# Editing a minibinder against a T9SS sorting domain protein

The starting design is an 83-residue minibinder that meets its target with two helices, a short strand and a trailing loop. The target is a T9SS type A sorting domain-containing protein from the Bacteroidota/Chlorobiota group, possibly just one domain of it.

Target: MNYTNTENLDNHLNSLYKYCNPANIDNPKIEYSVQIYIPYRASVYLYFEDSENRVIFNIINGEILNEGIYSKNVDLSELPGGVYHYVILINGEKYKKTLYLDK

Starting design: SAEELAELIIEVIKEENPNASPKEIAEEAIKIIAKHGMFVEKKAHDELKELVKKDEKEVSLDEVKKLLIEALKYGASLPPLNQ

Backbone model:
């Protein structure tokens, strides 16, 4: 099983993404996490970028992780509204996501 | 919407396993969320993980869908990373 095993799901998710509501980050009772699947023992990076693709913080910085599902808490409360990206690198293979924060 | 995303995830799971129980649907949904690197509301996602520990007869599809929507509602974002 690999990270891209659900290609048909990816295509359907892509068609829906513009209809999803952005996160409400002003509610201090809401805790956020990113869920990642590591398909085999790998070197992993996970970091956030601003809209100009500048790294603003790192969550995983080159840690060797075994196969599994990982949950990483992310604090978005200090970020202004706007477009952000988060990047998952698995043995150098890059997966980039866009997150819209509506304030 | 988070509801549309939750429905799509459940539909994909049922296409792969038409006889999937609500508990099995919850298990597979957790894996799909991780495989797509999705951003979730932690409490609802934790509740979904606790649901997976229950006996199958104690898990309803309505409960699974509600938790899935809630997990995705506050963390639903743009589509999975392009390759």

Binder helices 1 and 2 rest against the target helix bearing L9 and L13. Binder residues 34 to 42 run along the target's E31 to Y37 stretch, linked to it by backbone hydrogen bonds, while the trailing loop reaches target C20 and T98.

Nothing here is measured: the structures and all effects on binding come from a computer model's assessment of the interface. Each mutant is compared with the reference, the best design up to that point. Edits always refer to the binder.

## Helix ends and the trailing loop

Q: H36, in helix 2, hydrogen-bonds to target T6, D10 and, through a backbone contact, K97, and touches L9 and L13. K42, in helix 3, pairs its backbone with target E31 and touches N73. What do H36K and K42N do together?

A: The mutant ranks far worse, and no reliable complex emerges. Lysine may fail to reproduce the histidine ring's compact hydrogen bonding, but either edit could be responsible.

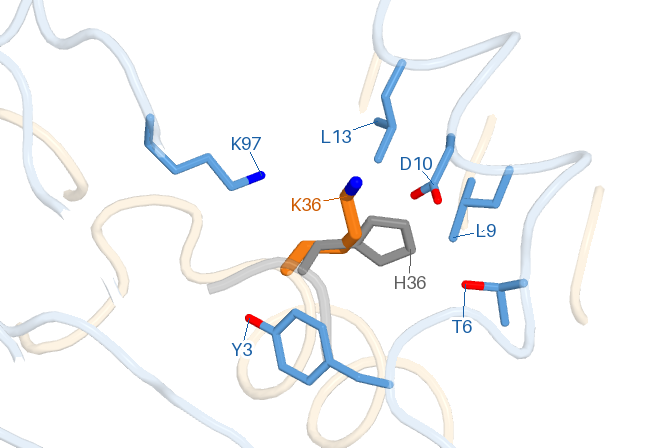
H36K overlaid on the earlier pose near target T6, D10 and K97, with the old side chain gray, the new one orange and target residues blue. The close-ups each come from a single predicted structure, whose polar contacts are dashed; some don't hold up in repeat predictions, and the text doesn't count them.

Q: P79, in the trailing loop, only grazes target L13, N14 and K97. How does P79E fare?

A: It is predicted to be very harmful, leaving the binder's placement uncertain. Such faint contacts do not explain the loss, though proline's rigidity might help hold the loop in this design.

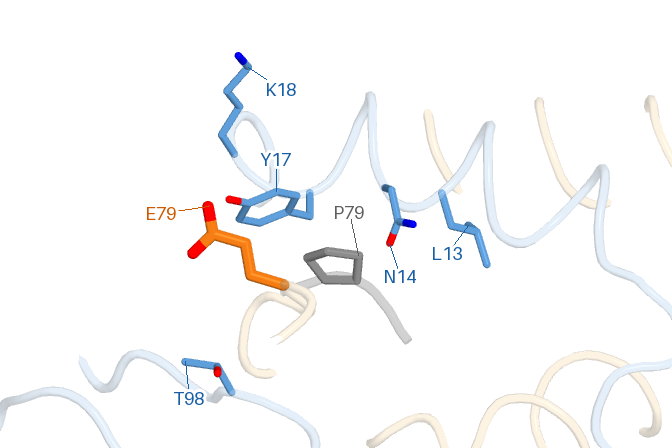
P79E overlaid on the earlier pose near target L13, N14 and Y17.

Q: Loop residue L78 shares a backbone hydrogen bond with target T98, while the terminal Q83 has no lasting partner. What follows from L78I with Q83E?

A: The ranking hardly moves. I78 keeps the bond and adds side-on contact with T98, and E83 stays free. A backbone bond can probably accommodate either hydrophobic side chain.

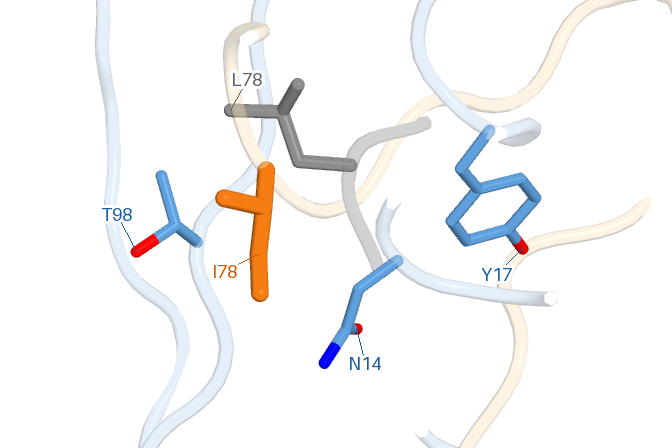
L78I beside target N14, Y17 and T98.

Q: K35, in helix 2, lies against target Y37, and P79 skims the target's surface. What about K35Q plus P79S?

A: The pair is predicted to be harmless. Q35 still meets Y37, suggesting that this contact needs no positive charge. S79 brushes target N14, K96 and K97, so proline is not essential here. The earlier trouble may have more to do with glutamate in that setting.

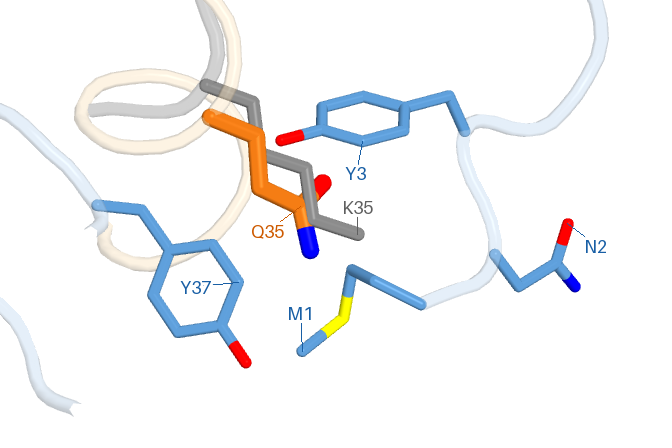
K35Q beside target Y3 and Y37.

Q: K31, in helix 2, just reaches target I69, and L78 has its backbone bond to target T98. How do K31R and L78F compare with the reference?

A: They rank about level with it. R31 settles against I69, and F78 keeps the bond while reaching target Y17, K18 and Y100. Extra contact brings no evident reward, and the starting design remains the reference.

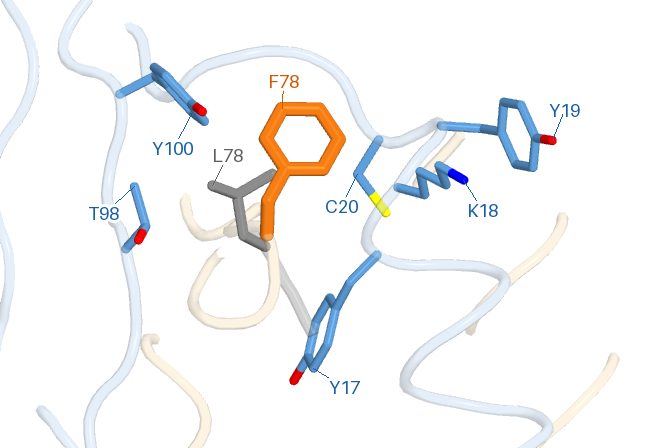
L78F among target Y17, K18, T98 and Y100.

## Around the short strand

Q: K42 sits just past the binder's strand, bonded to the backbone of target E31 and touching N73. What happens with K42L alone?

A: The mutant ranks much worse, with no dependable binding position. Leucine could in principle make the same backbone bond, so the side chain probably matters: a long, positive lysine suits the neighborhood of acidic E31. K42N also removed that charge, though alongside another edit.

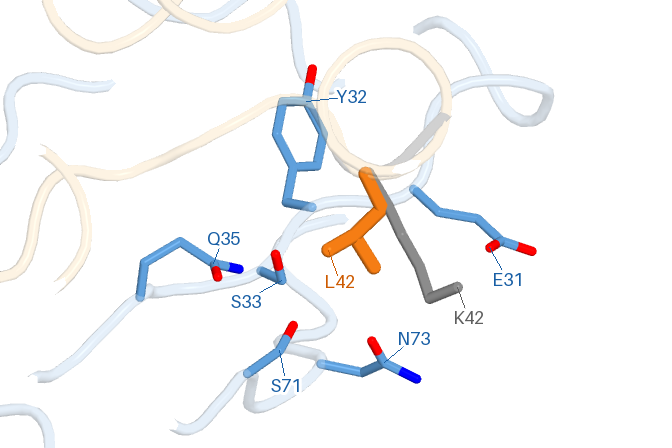
K42L overlaid on the earlier pose near target E31, S33 and N73.

Q: F39, on the strand, sits in a hydrophobic pocket of target Y32, V34, F48, V74, L76, Y86 and L99. What does F39L do?

A: It ranks far better and becomes the reference. L39 keeps target Y32, V34, V74 and Y86, gives up the other pocket contacts, and gains I25 and a backbone hydrogen bond to Y86. The smaller side chain may let the strand seat more comfortably. Elsewhere, binder Y74 gains a backbone hydrogen bond to target Y32, and binder P79 meets target Y19.

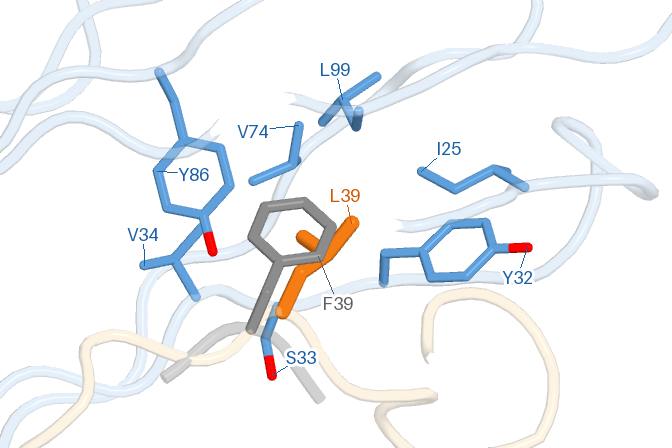
F39L among target I25, Y32, V34, V74 and Y86.

## The tail and the strand's edge

Q: In this reference, the terminal Q83 lightly brushes target Y19. What is the effect of Q83E by itself?

A: It is predicted to be neutral and is not kept. E83 finds no regular partner, as before. The new contacts of binder Y74 and P79 also vanish at no apparent cost, so they probably do not account for the benefit of F39L.

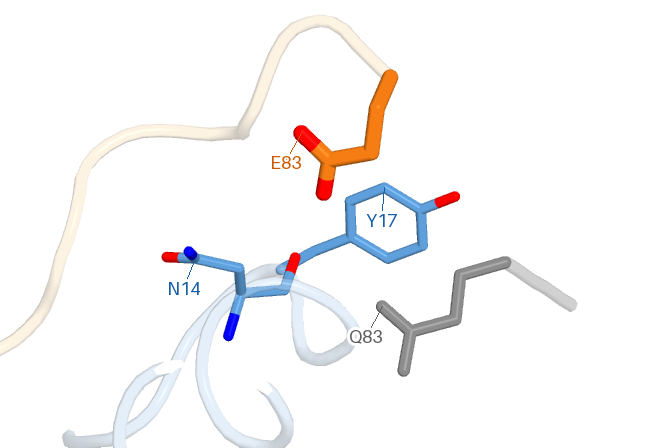
Q83E near target N14 and Y17, with the old binder overlaid on the new pose.

Q: Strand residue E41 touches target I30, and P79 now rests on target Y19. Where does E41Y with P79E land?

A: This mutant ranks better, and both edits join F39L in the reference. Y41 stays on I30, plausibly a better match for that hydrophobic side chain than glutamate. E79 lies against target Y17 and K97, with a backbone hydrogen bond to K97, while binder L78 and P80 pick up target C20 and Y17 respectively.

Neither edit can take sole credit. Still, P79E was very harmful in the starting design, so its effect seems to depend on the surrounding sequence.

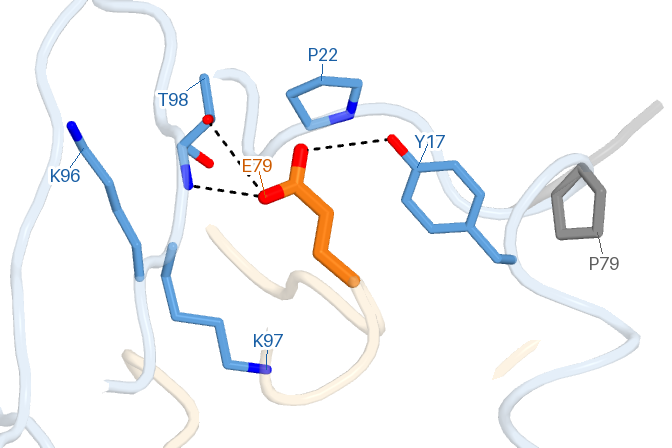
P79E near target Y17 and K97, with the old binder overlaid on the new pose.

## Helix 2 and the adjoining loops

Q: A34, in helix 2, nestles among target Q35, I36, Y37 and I69 and bonds to the backbone of Y37. Loop residue S77 touches target A23. What comes of A34D with S77P?

A: The combination is predicted to be severely harmful, and the model cannot place the binder with confidence. One edit puts charge in a close-fitting site and the other stiffens a loop, and this mutant cannot separate the two.

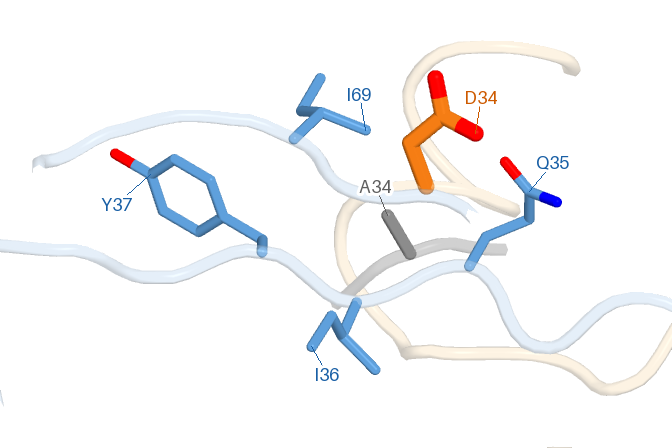
A34D beside target Q35, I36, Y37 and I69.

Q: And A34D alone, at that same site against target Y37 and I69?

A: It too ranks far worse, again without a trustworthy complex. A34D is therefore sufficient for the damage, while the effect of S77P stays unknown. Aspartate's added bulk and polarity probably suit neither the tight space nor the hydrophobic neighbors.

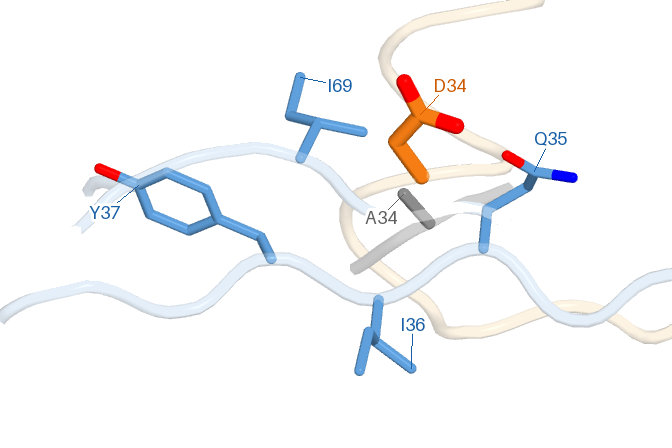
A34D on its own, with target Q35, I36, Y37 and I69.

Q: E28, in helix 2, makes glancing contact with target M1. M38, in the loop before the strand, pairs its backbone with target Q35. How does E28R with M38Y turn out?

A: The mutant ranks far below the reference. R28 has no consistent partner. Y38 keeps the backbone bond and reaches target Y17, while binder P80 loses Y17 and binder L78 loses target C20. The tyrosine may crowd out the trailing loop, although the charge reversal at 28 could also contribute.

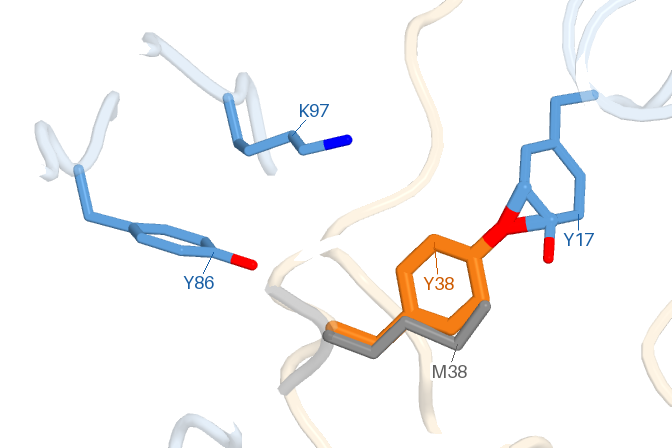
M38Y near target Y17, Y86 and K97.

## The trailing loop, the strand and the termini

Q: In the tail, L81 leans on target Y95 and N82 grazes it. What do L81D and N82R bring?

A: They are predicted to be harmful. Neither new residue holds on to the target, and binder P80 loses target Y17. Removing a hydrophobic partner for the Y95 ring may loosen the tail, but the edits are not tested separately.

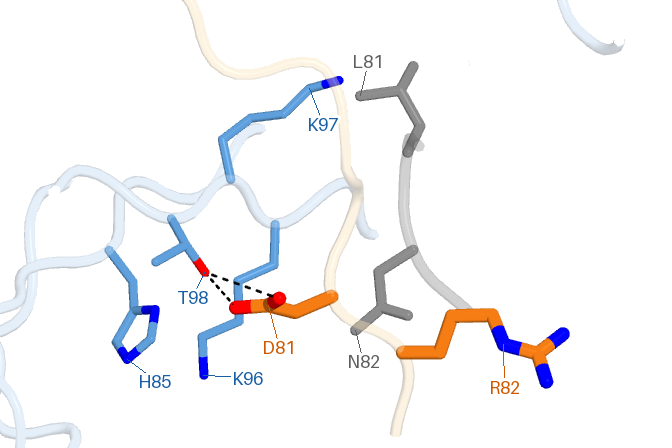
L81D and N82R near target K96, K97 and T98, with the old binder overlaid on the new pose.

Q: Strand residue V40 bonds to the backbone of target S33 and touches Q35. Loop residue Y74 lies against target N27, I30 and Y32. What is the result of V40I and Y74F?

A: Together they rank far worse. I40 keeps valine's contacts, F74 loses N27, and binder L78 leaves target C20. The missing hydroxyl or the extra bulk on the strand could matter, but these modest contact changes do not readily explain so large a drop.

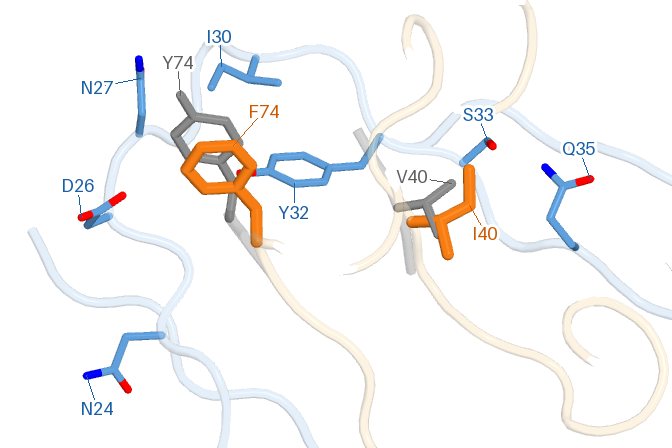
Y74F and V40I with target N27, I30, Y32, S33 and Q35.

Q: G75, in the trailing loop, passes lightly by target A23, N24 and I25. How does G75E perform?

A: It is predicted to be strongly harmful. E75 forms a salt bridge with target K97, but the binder changes position, and helix 1 loses contacts with target H12, L13 and L16. Glycine's small size or flexibility probably allows a fit that one new charge pair cannot make up for.

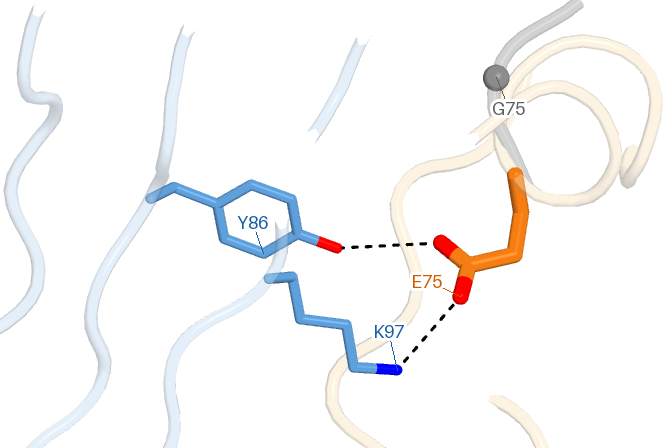
G75E near target Y86 and K97, with the old binder overlaid on the new pose.

Q: A34 occupies its niche by target Y37, and L39 now contacts target Y32, S33, V34 and Y86. What happens with A34N and L39I?

A: The mutant ranks much worse and yields no convincing complex. Asparagine resembles aspartate in size, so position 34 may reject larger polar residues even without charge. Isoleucine's branching near the backbone could also fit the pocket poorly, and the blame cannot be divided.

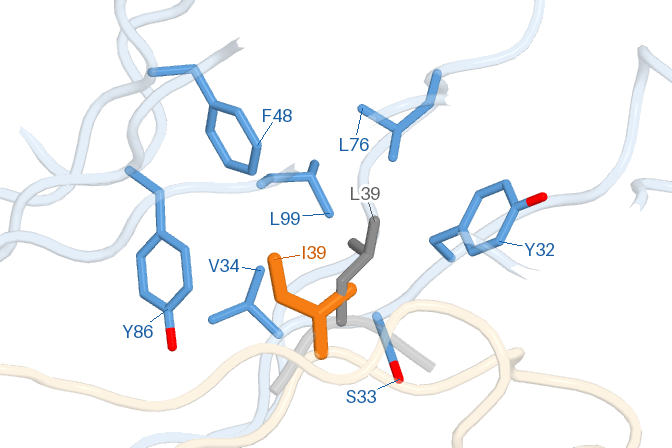
L39I among target Y32, S33, V34 and Y86.

Q: The N-terminal S1 has a backbone hydrogen bond with target Y19, and loop residue A76 barely reaches target A23. What about S1Y with A76H?

A: This pair ranks worse. Y1 trades the bond for contact with target Y17 and C20, while H76 stays only loosely near A23. The lost bond is a possible cause, though neither edit is isolated.

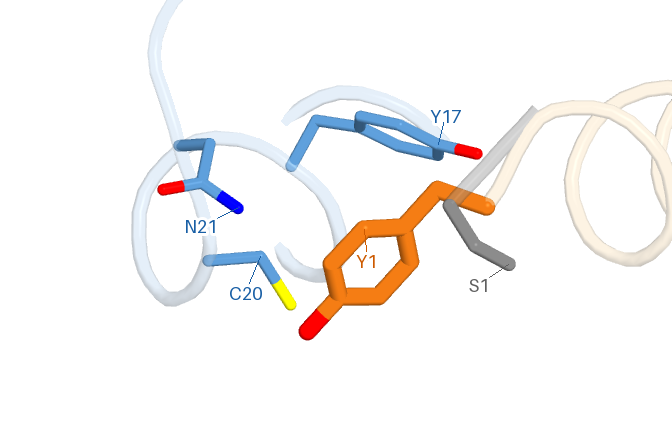
S1Y beside target Y17, C20 and N21.

## The whole interface

The best design carries F39L, E41Y and P79E. It ranks far better than the start, and its interface is predicted with confidence.

Final design: SAEELAELIIEVIKEENPNASPKEIAEEAIKIIAKHGMLVYKKAHDELKELVKKDEKEVSLDEVKKLLIEALKYGASLEPLNQ

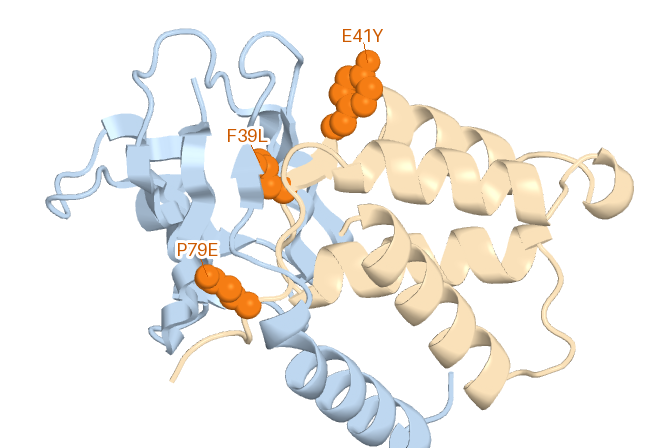
The final complex, with the target pale blue, the binder pale orange and side chains that differ from the start as orange spheres.

The predictions favor a binder whose backbone pairs with the target's E31 to Y37 stretch through positions 34, 38, 40 and 42. Along it, they favor a small alanine at 34, leucine over phenylalanine in the pocket at 39, and lysine at 42 beside target E31. Hydrophobic residues at binder positions 8, 12 and 32 cover the target helix, with H36 bonding to target D10.

In the trailing loop, the model prefers glycine to glutamate at 75. Y41 and E79 are favored as a pair in the presence of L39. On evidence from double edits only, S1, H36, M38, V40, Y74 and L81 are worth keeping, while positions 31, 35 and 78 appear tolerant, as does 83 on its own.

The predictions argue against larger polar residues at 34, removing the lysine at 42, and adding a ring or salt bridge at the expense of the existing fit.